Antibody substitutions against a cysteine-rich CPCC domain-containing protein

The target is a cysteine-rich CPCC domain-containing protein from Bacteroidota.

Target sequence: MSNKNNKKHACPCCGYYTLNDNVGHTFQLCLVCYWEDDGIQFGDPSYEGGANRVSLIQAKENFKSFGASEREFLQYVRRPLKEEN

Starting antibody Fv, numbered sequentially along each chain: VH: EVQLQESGPSLVKPSQTLSLTCSVTGDSITSSSWSWIRKFPGNKLEYMGYIKTPESIVYHPSLKSRISITRDTSKNQYYLQLNSVTTEDTATYYCARNFLQYWGQGTSVTVSS VL: DIVLTQSPATLSVTPGDSVSLSCRASQSIKLYFHWYQQKSHESPRLLIKYVTILESGIPSRFSGSGSGTDFTLSINSVETEDFGMYFCQQHDFRLSTFGGGTKLEIK

Predicted structure:
């Protein structure tokens, strides 16, 4: 897919360029790690209880450990696409 | 551009099941969470629930016993079923992408004998 | 459940007036609080997200403020296109709720 009109942004959890809109305010779902882009959790990385059941800090640790922001999403995540690096 | 469109019956009899479809274009339904909202006569809005995955669904507590939200990723559609309807379920029903920047046009449903 | 109470229910004004619409929550809420406008025969339109952030394309005469349980939508110099319904919304990610709405109508 071309990026001429749709600049991709890095997911705060996994770092891959999976998000279509400005990070922090649209609640987009990263397909690589299943982090939902919650601007409050982005601005306060220790906050639990937003769109994600875990904090951003915990989600990063989870992705490093088992490949998703939360275990329940393991069956839904995918490897990053070439253009998402 | 993300577009959502509701479809389904405009008239349902009491005690029957209301079934609505939301068709999504311009985005994959796997890339977000998707909700149903209704507006009653008198302009009161009710958030009915949303689906992120088949295992991650949230329902309004007052509807939990009779509501079902499901999706079909191959058709890029998601669905509302509301069982055992009464005249109190007469409303305009909207589908929307969380968190409510994009809405469908709405579909008016009347529950009447 | 978090109950949002909007007041007044109806606000009758002349174009050019400045107005404030109130939304009060039954318990303190985080910044997941939004304002919507709905004109006749249209779907709701997001105006302000996260209490204070103006959605793209919304005129700067709209602004939001508040924290905790008390939130306000302000419209400086109401224009004829602003008449319609206004709803507040909160999301605690278990249940999203809307206020009962304020109807802004021409005097």
């Amino acid at each position: 897919m071309s990026n001429k009109n749709n600049k991709k942004h890095a997911c705060p959890c996994c770092g891959y360029y999976t998000l279509n809109d400005n990070v922090g305010h649209t609640f987009q779902l990263c397909l690589v790690c299943y982090w939902e882009d919650d601007g409050i959790q982005f601005g306060d990385p220790s906050y639990e209880g937003g769109a994600n059941r875990v904090s951003l800090i915990q989600a990063k640790e989870n992705f490093k450990s088992f490949g998703a922001s939360e275990r329940e999403f393991l069956q839904y995540v995918r490897r990053p696409l070439k253009e998402e690096n | 551009e993300v577009q959502l469109q509701e479809s389904g019956p405009s008239l349902v009899k009491p005690s029957q099941t209301l079934s609505l479809t939301c068709s999504v274009t311009g985005d994959s339904i796997t890339s977000s969470s998707w909700s149903w909202i209704r507006k009653f006569p008198g302009n009161k809005l009710e958030y009915m629930g949303y689906i992120k995955t088949p295992e991650s669904i949230v329902y309004h507590p007052s509807l939990k016993s009779r509501i079902s939200i499901t999706r079909d990723t191959s058709k890029n559609q998601y669905y509302l079923q509301l069982n055992s309807v009464t005249t109190e379920d007469t409303a305009t029903y909207y589908c929307a992408r969380n968190f409510l920047q994009y809405w469908g046009q709405g579909t008016s449903v009347t529950v009447s004998s | 459940d978090i109950v949002l109470t909007q007041s007044p229910a109806t606000l009758s004004v002349t174009p050019g007036d400045s107005v404030s619409l109130s939304c009060r929550a039954s318990q303190s809420i985080k910044l997941y609080f939004h304002w919507y406008q709905q004109k006749s025969h249209e779907s709701p339109r997001l105006l302000i997200k996260y209490v204070t952030i103006l959605e793209s394309g919304i005129p700067s005469r709209f602004s939001g403020s508040g924290s905790g349980t008390d939130f306000t939508l302000s419209i400086n110099s109401v224009e004829t296109e602003d008449f319609g319904m206004y709803f507040c919304q909160q999301h605690d990610f278990r249940l999203s709720t809307f206020g009962g709405g304020t109807k802004l109508e021409i005097k």

All structures and binding effects described here are computational predictions, with no experimental measurements behind them.

1. Heavy-chain T53N with light-chain K30R+F93G is expected to reduce affinity, so the starting antibody remains the working design. Heavy-chain N53 hydrogen-bonds to target Y34 but leaves F73, while light-chain R30 trades target I40 for hydrogen bonds to Y47 and the E48 backbone. Glycine cannot replace the light-chain F93 ring against target F27, G50 and A51, a plausible cost that this combination does not isolate.

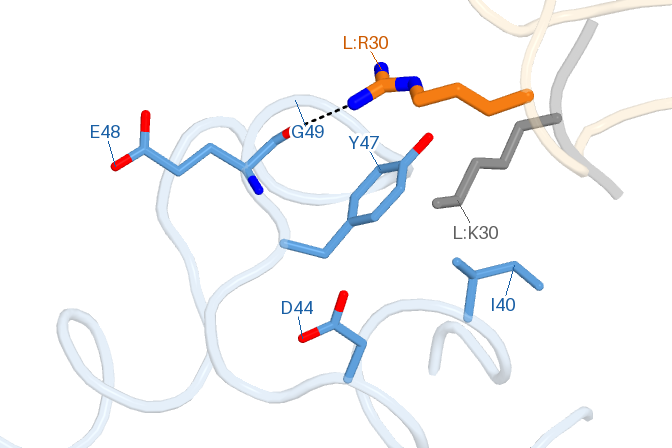
Light-chain K30R near target I40, Y47 and E48, with the old side chain gray, the new one orange and target residues blue. These views use one predicted model apiece and draw its polar contacts as dashes; the discussion ignores those that don't recur across predictions.

2. Heavy-chain E55M with light-chain Y32L+F93L is predicted to be severely damaging. Originally, heavy-chain E55 hydrogen-bonds to target Y76, light-chain Y32 hydrogen-bonds to target D38, and both light-chain rings lie against target F27. Methionine and leucine cannot form those bonds, but the new complex is too uncertain for its contacts to be read.

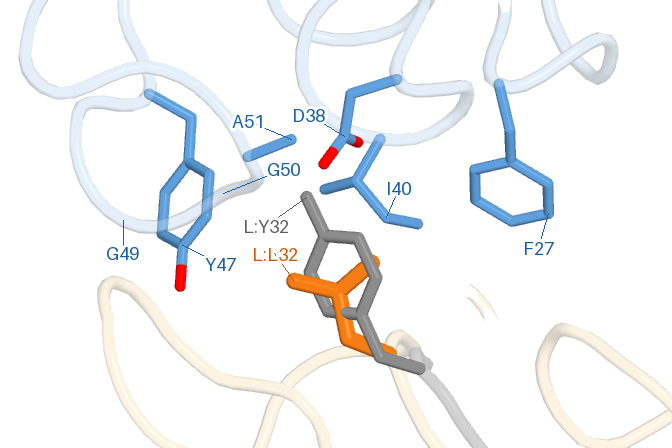
Light-chain Y32L, with target F27, D38, I40 and Y47.

3. Heavy-chain T53N alone is predicted to be tolerated, with no clear gain, and is not kept. Threonine rests against target F73 and Y76; asparagine keeps Y76 and turns its amide to Y34. That new hydrogen bond may be offset as heavy-chain K52 leaves target F73 and heavy-chain E55 loses its bond to target Y76.

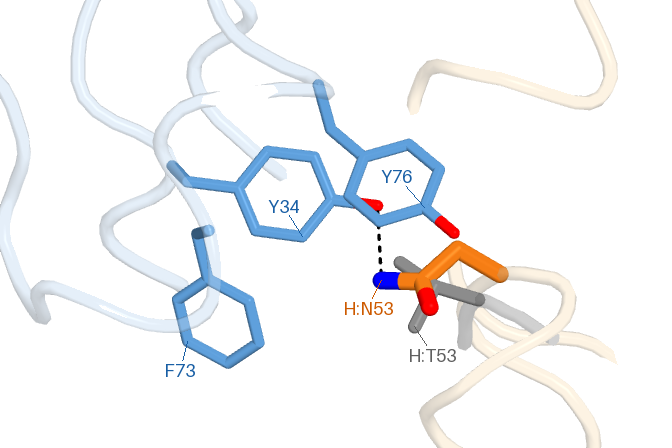
Heavy-chain T53N among target Y34, F73 and Y76.

4. With heavy-chain S31G+S32D and light-chain Y50N, predicted affinity is much lower. Heavy-chain G31 loses the backbone hydrogen bond to target L29, and heavy-chain D32 only grazes the target. Light-chain N50 hydrogen-bonds to target H25 but gives up the tyrosine's packing against H25, F27 and I40. Either loss could matter.

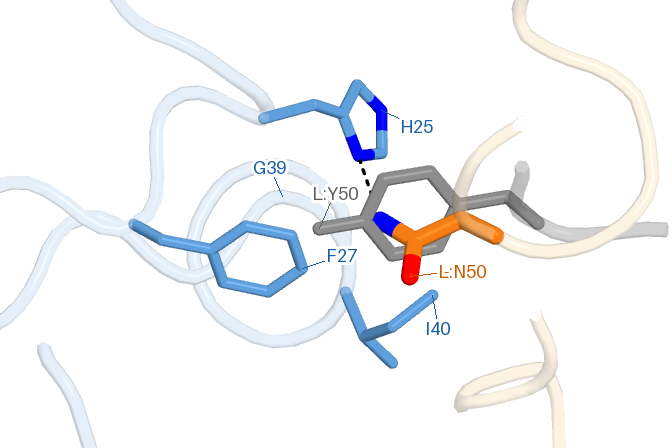
Light-chain Y50N beside target H25, F27 and I40.

5. Light-chain Y32G is predicted to destabilize the complex. The tyrosine ring touches target F27, D38, I40, Y47 and G50, and the residue hydrogen-bonds to D38; glycine merely brushes I40. New heavy-chain contacts with target E36 and A51 apparently cannot make up for the missing side chain.

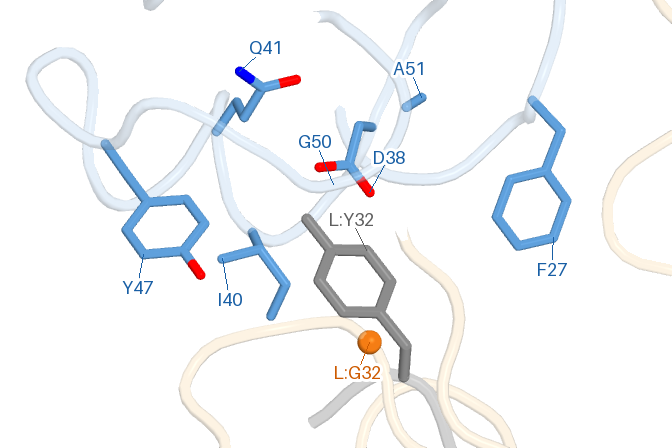
Light-chain Y32G, with target F27, D38, I40, Y47 and G50.

6. Heavy-chain F99L is expected to enhance affinity, and this becomes the working design. Leucine sits against target F27 just as phenylalanine does, so an aromatic ring seems unnecessary here. Light-chain R94 gains a hydrogen bond to the target G50 backbone, perhaps because the smaller side chain lets the loops settle differently.

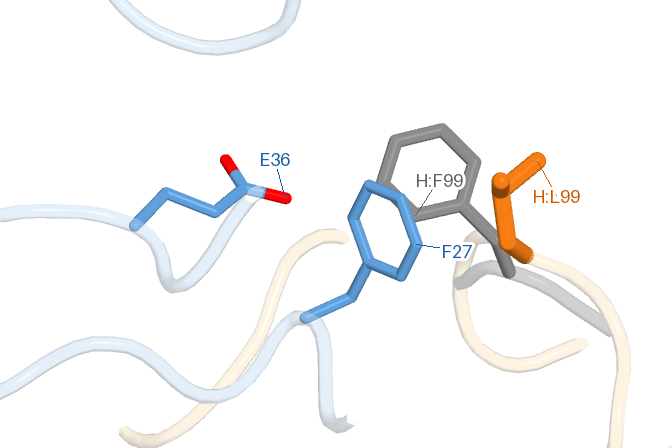
Heavy-chain F99L near target F27 and E36.

7. Heavy-chain T53N, now alongside heavy-chain L99, gives lower predicted affinity. Asparagine again gains a hydrogen bond to target Y34 and gives up F73. Heavy-chain E55 switches its bond from target Y76 to Q75, and light-chain K30 leaves target I40. The contacts do not clearly explain why this fares worse than in design 3.

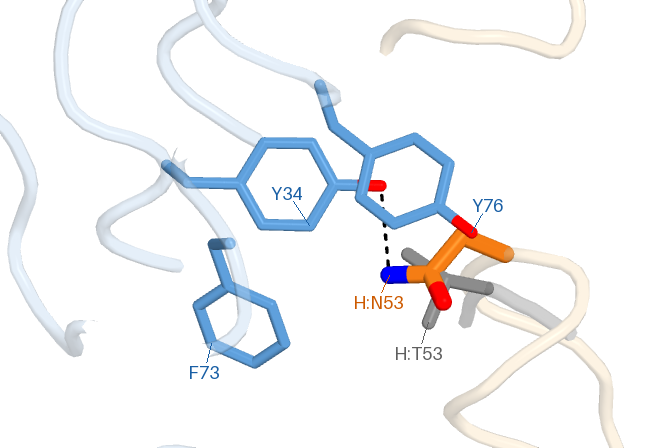
Heavy-chain T53N, with target Y34, F73 and Y76.

8. Heavy-chain T30I+S31E with light-chain K49S leaves predicted affinity about level and is set aside. Both new heavy-chain residues reach target L31, and the backbone bond from position 31 to target L29 survives. Light-chain S49 drops a marginal contact with target H25, while light-chain R94 loses its bond to target G50. Gains and losses may cancel.

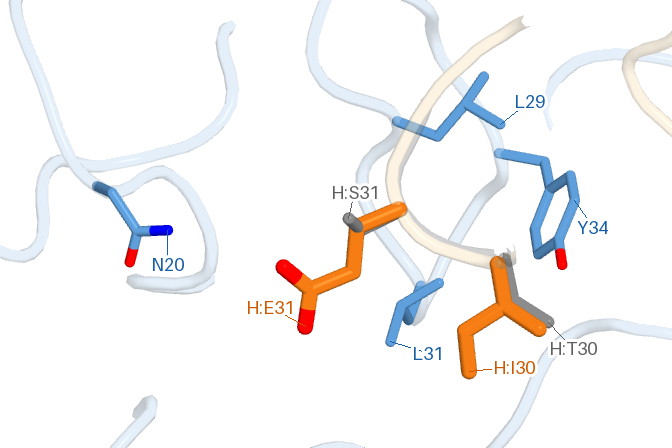
Heavy-chain S31E and T30I near target L29, L31 and Y34.

9. Light-chain F93S is predicted to destabilize the complex greatly. Phenylalanine covers target G50 and A51, whose small size lets a flat ring approach the backbone; serine makes no lasting contact. Light-chain R94 also loses its bond to target G50 and sits near the like-charged target R53. The ring probably both fills space and positions its loop.

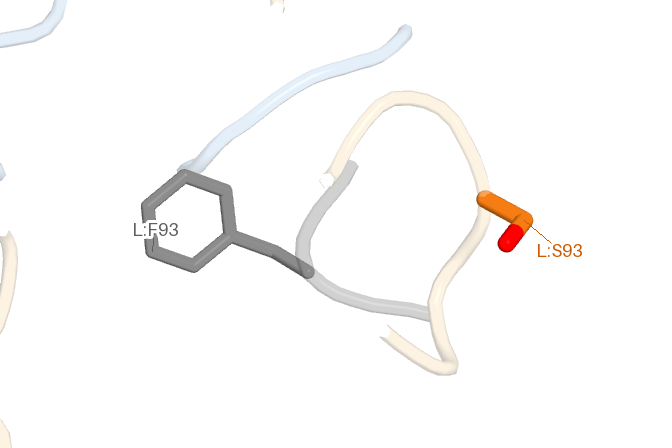
Light-chain F93S, with the old binder overlaid on the new pose and no target residue near enough to draw.

10. Heavy-chain L99R is predicted to be neutral, so leucine stays. Arginine keeps the contact with target F27 and adds a salt bridge to E36 and a hydrogen bond to the A51 backbone. However, heavy-chain K52 loses its own bond to that backbone and its contact with target L29, suggesting an exchange with little net gain.

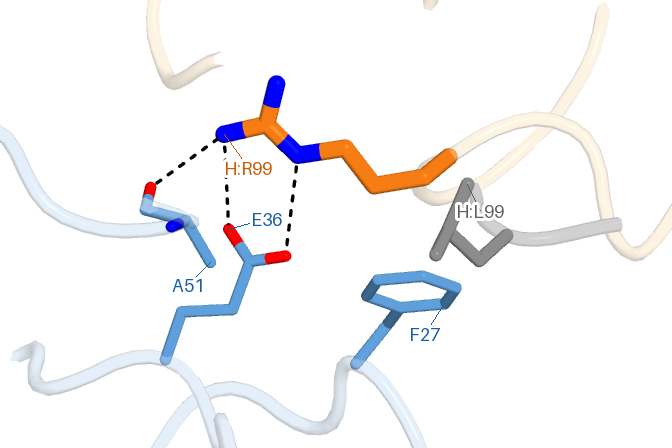
Heavy-chain L99R among target F27, E36 and A51.

11. Heavy-chain E55D is predicted to be tolerated without benefit and is not adopted. The shorter acid still hydrogen-bonds to target Y76 and adds Q75, while light-chain K30 and R94 lose their contacts with target I40 and G50, respectively. Either carboxylate appears to suit this polar spot.

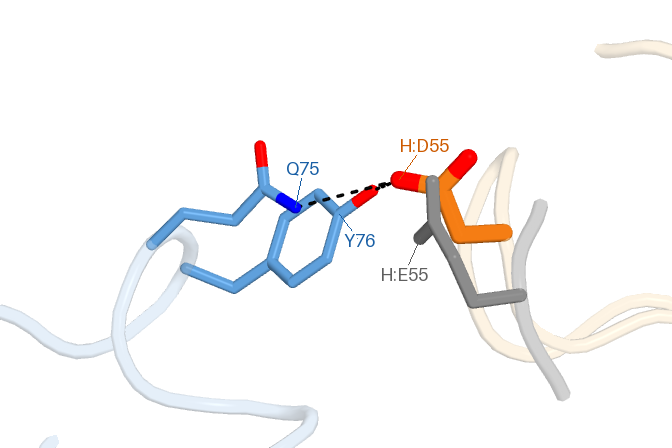
Heavy-chain E55D beside target Q75 and Y76.

12. Heavy-chain T30R+S32A+T53N is predicted to be advantageous and becomes the working design. Heavy-chain N53 now hydrogen-bonds to both target Y34 and Y76, and heavy-chain E55 reaches target Q75. Heavy-chain R30 only skims the surface, A32 forfeits serine's bond to the target F27 backbone, and K52 releases target A51 and F73. Since T53N alone brings no gain, the benefit may lie in the other substitutions or in the combination.

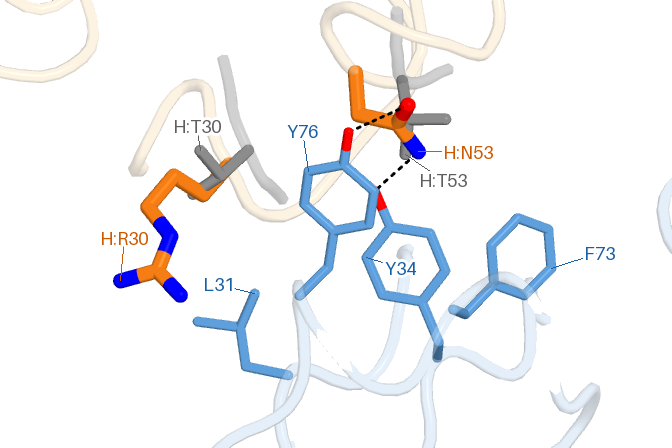
Heavy-chain T53N and T30R, with target L31, Y34, F73 and Y76.

13. Predicted affinity is lower with heavy-chain N98G+L99H and light-chain F93N. Heavy-chain H99 keeps target F27 and hydrogen-bonds to E36, but G98 makes no stable contact and heavy-chain R97 loses its bond to the target T26 backbone. Light-chain N93 abandons target F27, G50 and A51, and light-chain R94 again nears target R53. This resembles design 9, though the heavy-chain substitutions may contribute.

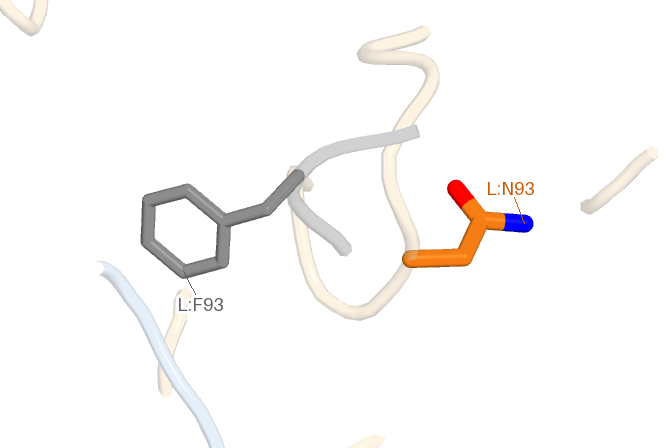
Light-chain F93N, with the old binder superimposed on the new pose and no target residue within drawing range.

14. Heavy-chain S31I is expected to leave affinity essentially unchanged and is not retained. Isoleucine adds contact with target Q28 while preserving the L31 contact and the L29 backbone bond. That bond uses only main-chain atoms, which may explain why different side chains fit here.

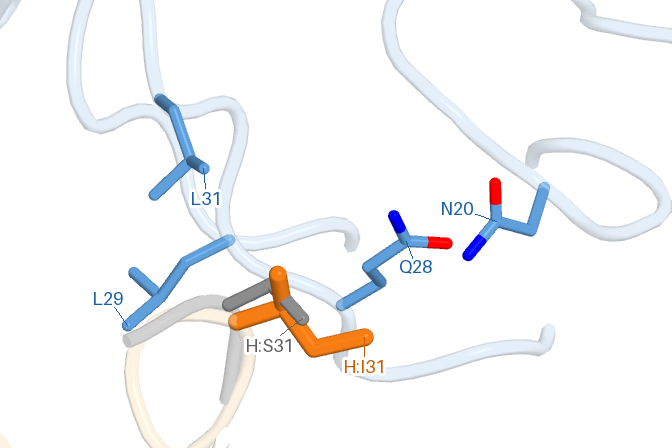
Heavy-chain S31I near target Q28, L29 and L31.

15. Heavy-chain S31N+K52L with light-chain F93D is expected to reduce affinity sharply. Heavy-chain N31 keeps the backbone bond to target L29. Heavy-chain L52 fits against target L29, Y34, E36 and F73 but cannot replace lysine's salt bridge to E36, and light-chain D93 loses the ring's contacts with target F27, G50 and A51. The share due to each substitution is unresolved.

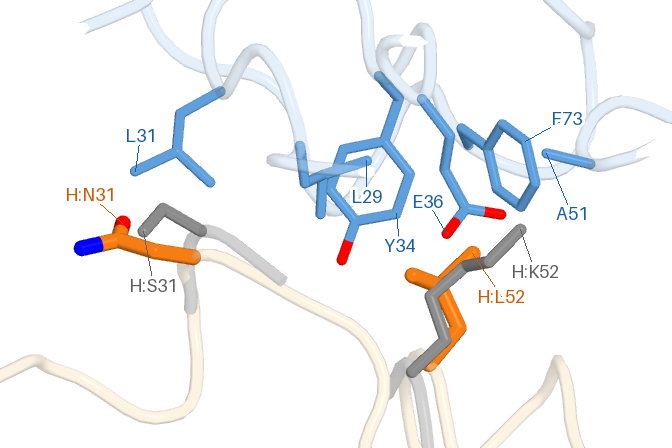
Heavy-chain K52L and S31N, with target L29, Y34, E36 and F73.

16. Heavy-chain L99R, now alongside heavy-chain R30, A32 and N53, is predicted to stabilize the complex and is kept. Arginine retains target F27 and again forms a salt bridge with E36. Unlike in design 10, heavy-chain K52 keeps its contacts, while heavy-chain L100 and light-chain Y32 and H91 close in on target F27. The charge may help here because it adds to the interface without displacing anything.

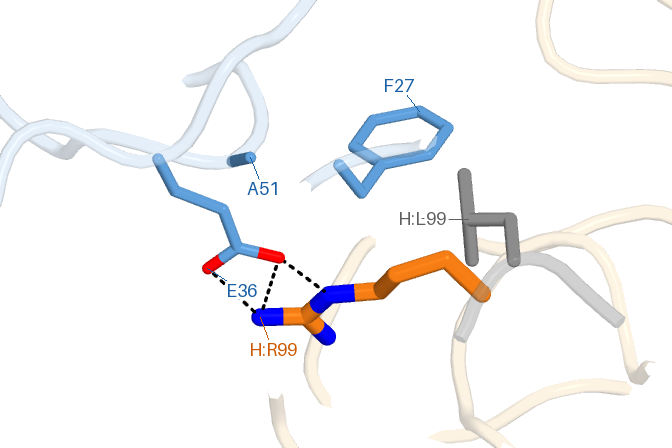
Heavy-chain L99R, with target F27, E36 and A51.

Design 16 is the best overall, with much higher predicted affinity than the start and a confidently modelled interface. It carries heavy-chain T30R+S32A+T53N+F99R and an unchanged light chain.

Final sequence: VH: EVQLQESGPSLVKPSQTLSLTCSVTGDSIRSASWSWIRKFPGNKLEYMGYIKNPESIVYHPSLKSRISITRDTSKNQYYLQLNSVTTEDTATYYCARNRLQYWGQGTSVTVSS VL: DIVLTQSPATLSVTPGDSVSLSCRASQSIKLYFHWYQQKSHESPRLLIKYVTILESGIPSRFSGSGSGTDFTLSINSVETEDFGMYFCQQHDFRLSTFGGGTKLEIK

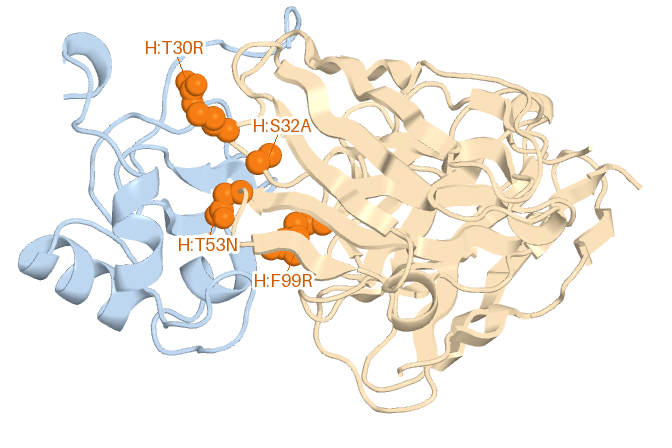
The final complex, with the target pale blue, the binder pale orange and side chains that differ from the start as orange spheres.

The predictions favor surrounding target F27 and I40 with large side chains. Light-chain Y32, which also hydrogen-bonds to target D38, and light-chain F93, over target G50 and A51, have the clearest support, since shrinking either alone is damaging. Light-chain Y50 joins this packing but is never tested alone.

Target E36 appears to suit long, positive side chains: lysine at heavy-chain 52 and, given suitable neighbors, arginine at heavy-chain 99, where leucine also outperforms phenylalanine. Target Y34, Q75 and Y76 accept hydrogen-bonding partners, namely an acid at heavy-chain 55 and an asparagine at 53 that is favored only together with heavy-chain R30 and A32. Heavy-chain 31 tolerates varied side chains while its backbone pairs with target L29.

The predictions argue against exchanging the light-chain aromatics for small or polar residues, and against assuming that a substitution behaves the same way once its neighbors change.